Researcher: How does a binder grip a site where aromatic and aliphatic side chains lie among charges of both signs? The target is a DUF3793 domain-containing protein from Lachnospiraceae, and its partner is a 92-residue minibinder.

Target: MPERYLIEHCAPTLAAIKTGNLFSISVHSREEAYQEAREINRILRRRGLRAIPVKRRGNRALIYLYRPAFLKRDLLDPEAAEILRKRGYCPGNTQSCLTQLLQHLANDEDFPHEIGLFLGYPPADVRGFIQSPSRGVQCVGYWKVYENRNRAEETFQRYRQCSLCYRREYERGMTLEQLAVQS

Starting binder: MRRFIERALARARRFLALDPHLARKLEREIRQFRARLREFRRKARARGLSREEYRRANARFVAEELFWLFLNFGPQPPADEEYRDAANDDDD

Predicted structure:
């Protein structure tokens, strides 16, 4: 896996300001997708990051890169827990929730709308997306915003500035491991 | 469906307006998406699908392609209901 790809697409998660990212890579087999995730984990395991393949379609694989400590914190948020409980998850058990999400990603006809909770999106906006995706949208950036537009736009700006900074520092010679914040 | 696709792509372009590096990558991916869509449509028409079967297959193909396209560039992709609504549009 080229380090540049992670820098370009996952900088906020590498910087420890976002819980997780989804990104895709080109692969020729399921085994190649697992090999790529193993290499990412080899580089980033000590930084508090984990990568797992979550879906494959043709010659593309979807990888979930996340911070397990941040995910555990996020899924214990009372509003997030309520959303997950209503959708059949066990919110007090982060591993169970992740397993169920992976099953939905692999098997479900429709994409699981609650996935935003695993990416660090505000629970109120995930709820809005689940309830009525097209109604009440205040703006759209990394996610569709239904509440607190100003705060969401500040977060979008932080993520965008993080991505630009990380790409610049990588081009100046910093490595993926050096750019990944310890958590 | 065609108007929906162009609106979705315009949104992605606006999202990346301040990042020329990713904007150039997006344009390459859009060209590849359009090529794959043309090939899909040619094959689907050759199969002799009913008009309703064609509309559903086209909507599903577009939904999957735009999901993968948007995933790498940051904006949230359209919801599944939006694709279903666009499938009933007669501009395809």

Modeller: The starting design sets aromatic rings against the target's L62 and Y142 and pairs charges with its E8, R57 and R167. Every structure and change in binding we discuss is computed, not measured. Each variant is compared with the working design, the best so far.

Researcher: Is the variant with R60P, N72M and D80E a weaker or stronger partner?

Modeller: Weaker, the prediction says. Binder N72 hydrogen-bonds to target S24 and its backbone, while methionine keeps only a backbone bond to target H9. Binder E80 loses the bond to target F111's backbone, and proline may strain helix 3. No single mutation can take the blame.

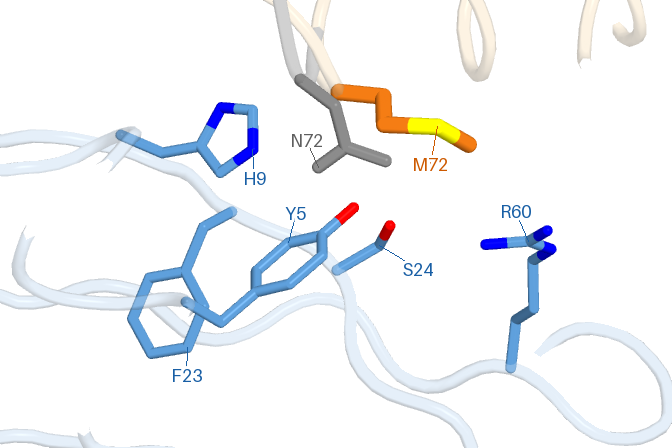
N72M near target H9, F23 and S24, with the old side chain gray, the new one orange and target residues blue. Throughout, dashed lines are the polar contacts of just the one model drawn; the text follows the consensus of the predictions, so the two can differ.

Researcher: Is N72F alone predicted to strengthen or weaken binding?

Modeller: To weaken it greatly, leaving no reliable bound structure. A bulky ring cannot reproduce the amide's hydrogen bonds to target S24, so this spot probably needs a small polar group.

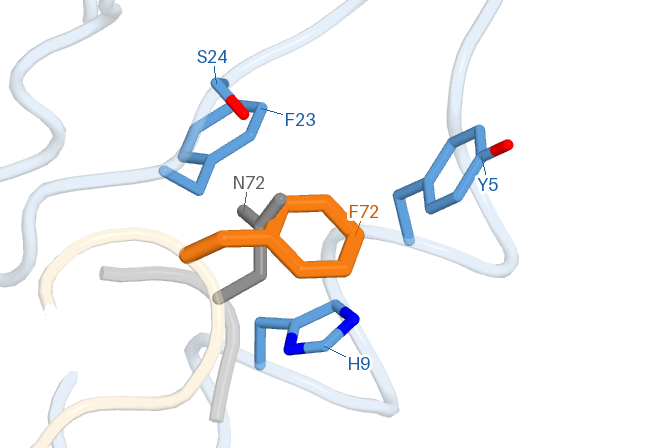
N72F beside target Y5, H9, F23 and S24.

Researcher: What happens to binding with F15Y?

Modeller: Predicted binding falls sharply. Binder F15 rests against target G141 and Y142, whereas the variant cannot be placed with confidence. Perhaps the added hydroxyl has no room.

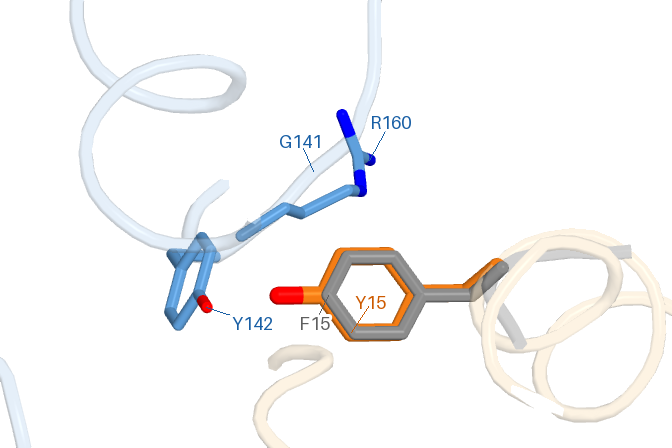
F15Y beside target G141, Y142 and R160.

Researcher: Up, down or flat: how do L22S, W68Y and E81M together affect binding?

Modeller: Down, as modelled. Binder W68 spans target S24, R57, R60, A61 and L62, but tyrosine keeps only S24 and R60. Binder S22 gains a hydrogen bond to target R167, binder M81 leaves target P133, and the binder shifts. The lost packing may outweigh the gains.

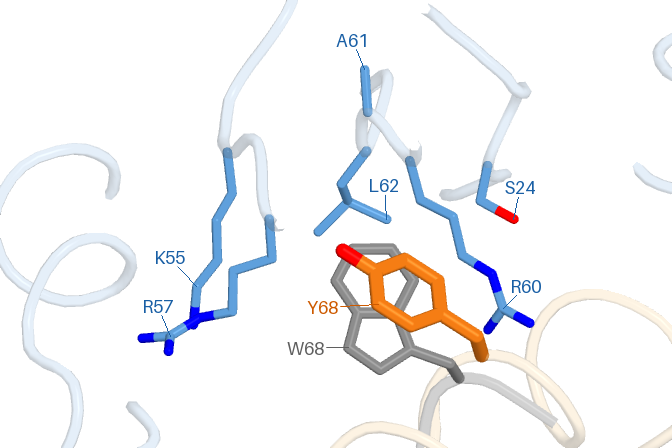
W68Y among target S24, R57, R60 and L62.

Researcher: How would E81V change the interaction?

Modeller: It would be expected to weaken it. Binder E81 leans on target P133, while valine finds no lasting partner. Binder Q76 also loses its packing against target F129 and W143, suggesting that the cost spreads into the neighbouring loop.

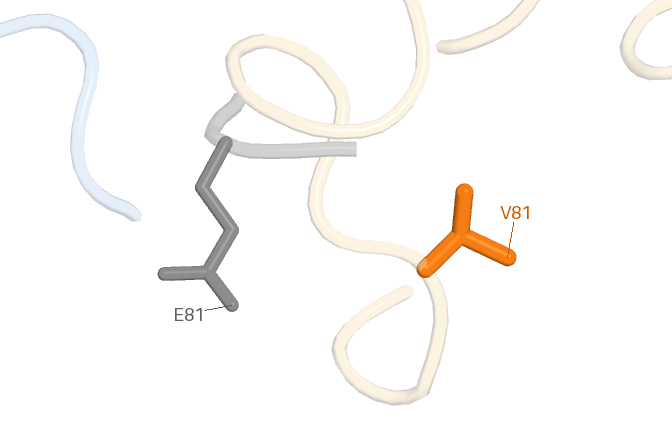
E81V, with the old binder overlaid on the new pose and no target residue near enough to draw.

Researcher: Do H21N, L22V and E81M make a weaker or stronger partner?

Modeller: Much weaker, by prediction, with no trustworthy pose. The mutations put at risk binder H21's hydrogen bond to target E8, its packing against target R167, and binder E81's contact with target P133. Their effects cannot be separated.

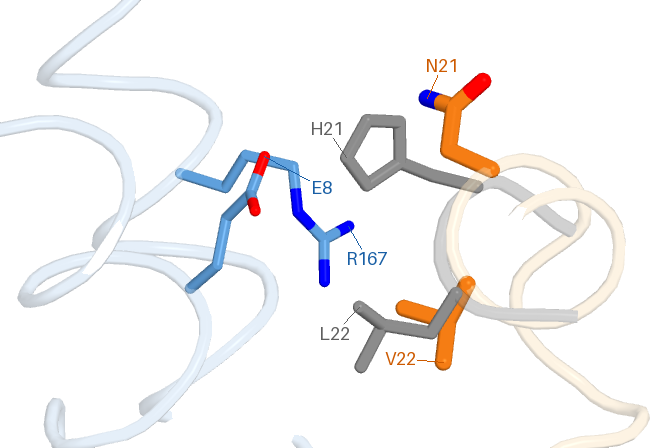
H21N and L22V near target E8 and R167, with the variant overlaid on the earlier design's pose.

Researcher: Is D80N predicted to strengthen or weaken binding?

Modeller: To strengthen it greatly, so it enters the working design. Binder D80, in helix 4, puts a negative charge beside target D110. Asparagine keeps the bond to target F111's backbone and adds hydrogen bonds and packing with target H113. Removing repulsion while preserving shape is the likely benefit.

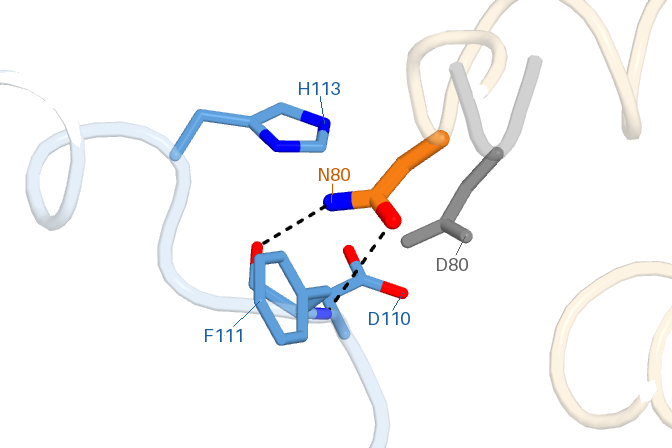
D80N beside target D110, F111 and H113.

Researcher: What happens if we go with P75D?

Modeller: Predicted binding is roughly unchanged, so proline stays. Either residue in this binder loop only grazes target G141 and Y142, which may explain the indifference.

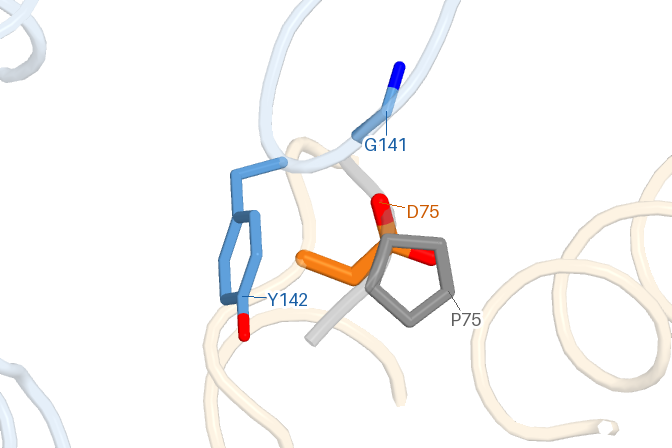
P75D near target G141 and Y142.

Researcher: Up, down or flat for W68F?

Modeller: Up, in the prediction, and it is carried forward. This helix 3 ring gives up target S24 but adds K55 and R56, keeping R57, R60, A61 and L62. A compact, nonpolar ring may fit these target strands better than tryptophan. Tyrosine came with other mutations, so that comparison is less clear.

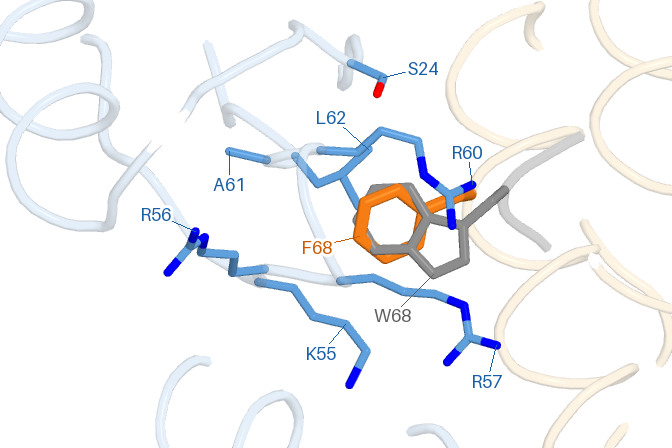
W68F among target S24, K55, R56, R57, R60, A61 and L62.

Researcher: How would K25S, R60D and F68D change the interaction?

Modeller: They would weaken it severely, as computed. Binder D68 forms salt bridges with target R57 and R60 but sheds most of the ring's packing. Binder S25 loses target E8 and H9, and binder D60 loses target E109. The new charge pairs apparently cannot repay those losses.

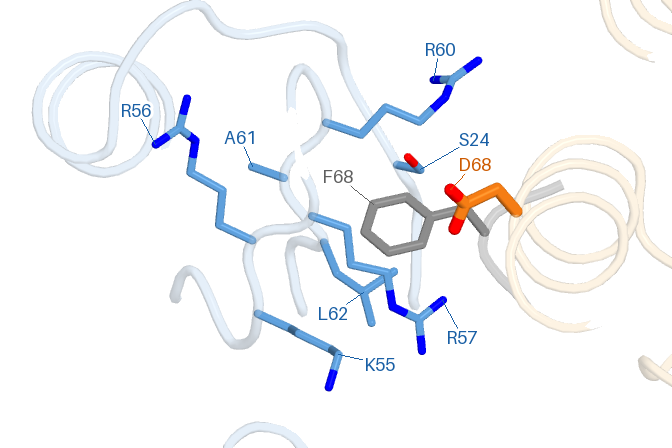
F68D among target K55, R57, R60 and L62.

Researcher: Is the K25I, E65R and N80T variant weaker or stronger?

Modeller: Far weaker, the prediction suggests, with no dependable structure to inspect. In the working design, binder K25 pairs with target E8, binder E65 with target R57 and R60, and binder N80 bonds to target H113. Arginine at 65 could repel its former partners, but any of the mutations might contribute.

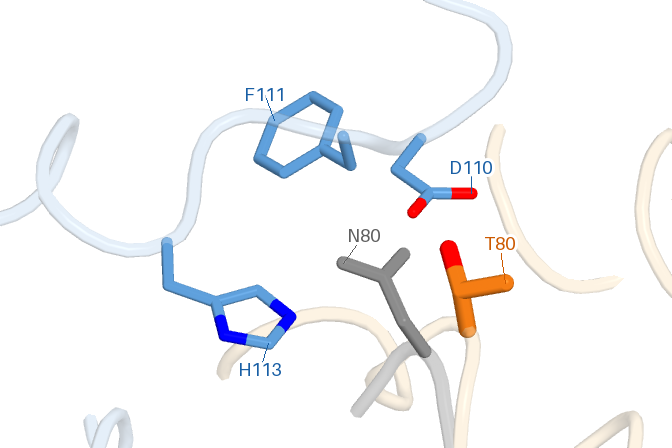
N80T beside target D110, F111 and H113.

Researcher: Are F15V, L71S and P75V together predicted to strengthen or weaken binding?

Modeller: To strengthen it, and all three join the working design. Binder V15 still covers target G141 and Y142, though a backbone bond to target R160 goes. Binder S71 touches target L62 as well as L22, and binder V75 just brushes target Y142. Elsewhere, binder L18 settles against target R160. These contacts do not single out a cause.

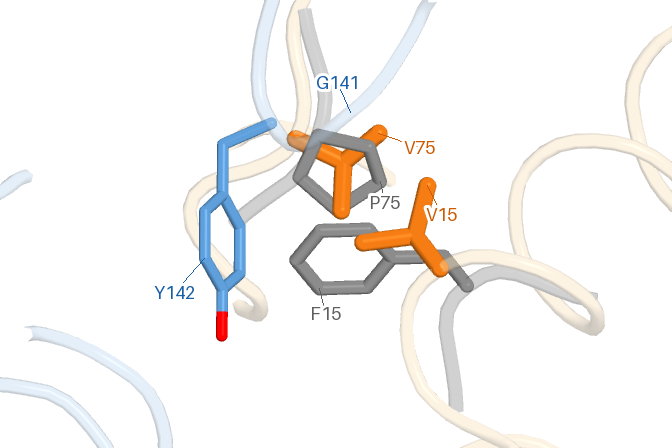
F15V and P75V near target G141 and Y142.

Researcher: What happens to binding with L18R?

Modeller: Little is predicted to change, so leucine stays. Arginine in this binder loop lies against target R160, as leucine does. The like charges seem tolerable, perhaps because water screens them.

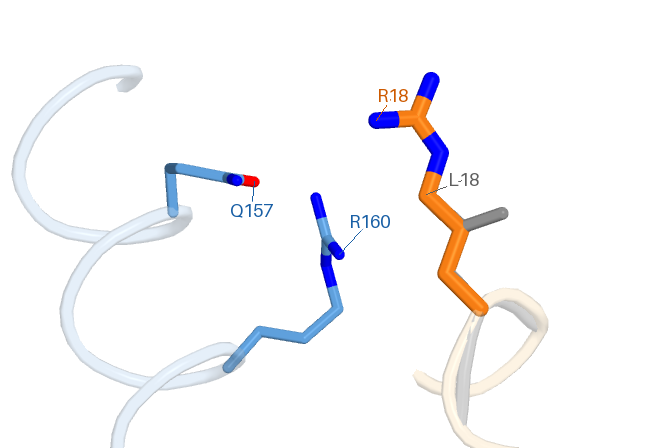
L18R near target Q157 and R160.

Researcher: Up, down or flat for L18G?

Modeller: Flat, as modelled, and it is not kept. Glycine scarcely reaches target R160 and L164, so leucine's packing probably contributes little.

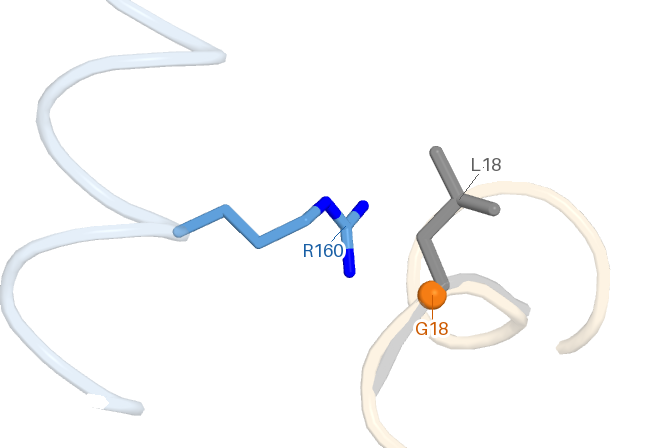
L18G near target R160.

Researcher: How would the binder mutation R60K change the interaction?

Modeller: It is not expected to change it, so arginine stays. Lysine loses the contact with target E109, which therefore seems dispensable.

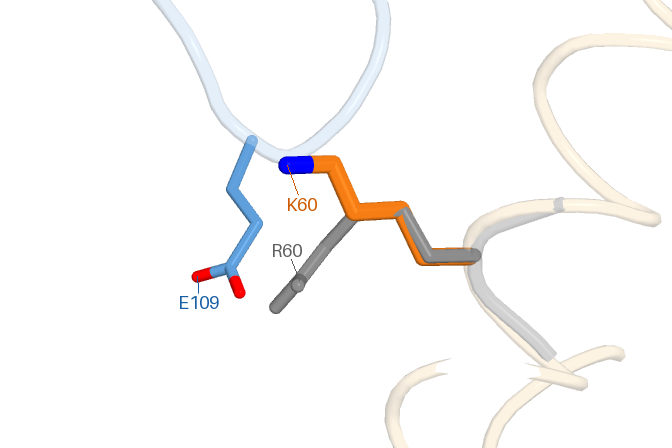
Binder R60K near target E109.

Researcher: Which design is best overall?

Modeller: The one carrying F15V, W68F, L71S, P75V and D80N, predicted to bind far better than the start: MRRFIERALARARRVLALDPHLARKLEREIRQFRARLREFRRKARARGLSREEYRRANARFVAEELFFLFSNFGVQPPANEEYRDAANDDDD

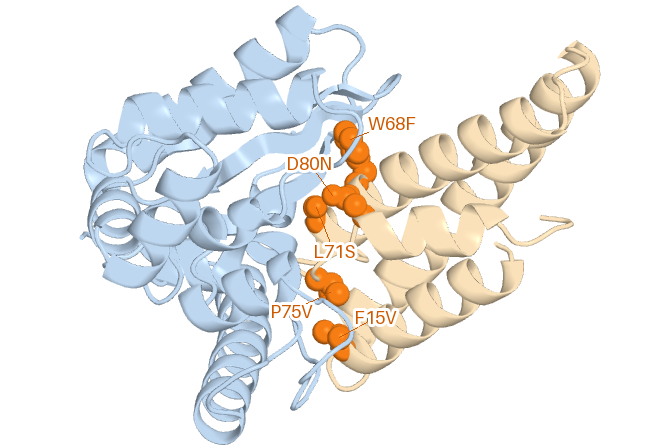
The final complex, with the target pale blue, the binder pale orange and side chains that differ from the start as orange spheres.

Researcher: What does this target want from a binder?

Modeller: The predictions favor phenylalanine at binder position 68, against the target's strands, and small neutral amides at 72 and 80, bonding to target S24 and to target F111 and H113 respectively. They prefer glutamate to valine at binder 81, and accept nonpolar phenylalanine or valine at 15. Binder H21, K25 and E65 have well-matched polar partners, though they are only changed alongside other residues. Binder positions 18 and 75 look tolerant, and 60 accepts lysine.

The predictions argue against tyrosine at binder 15, a bulky hydrophobe at 72, an acid at 80 beside target D110 and, less certainly, trading the ring at 68 for salt bridges.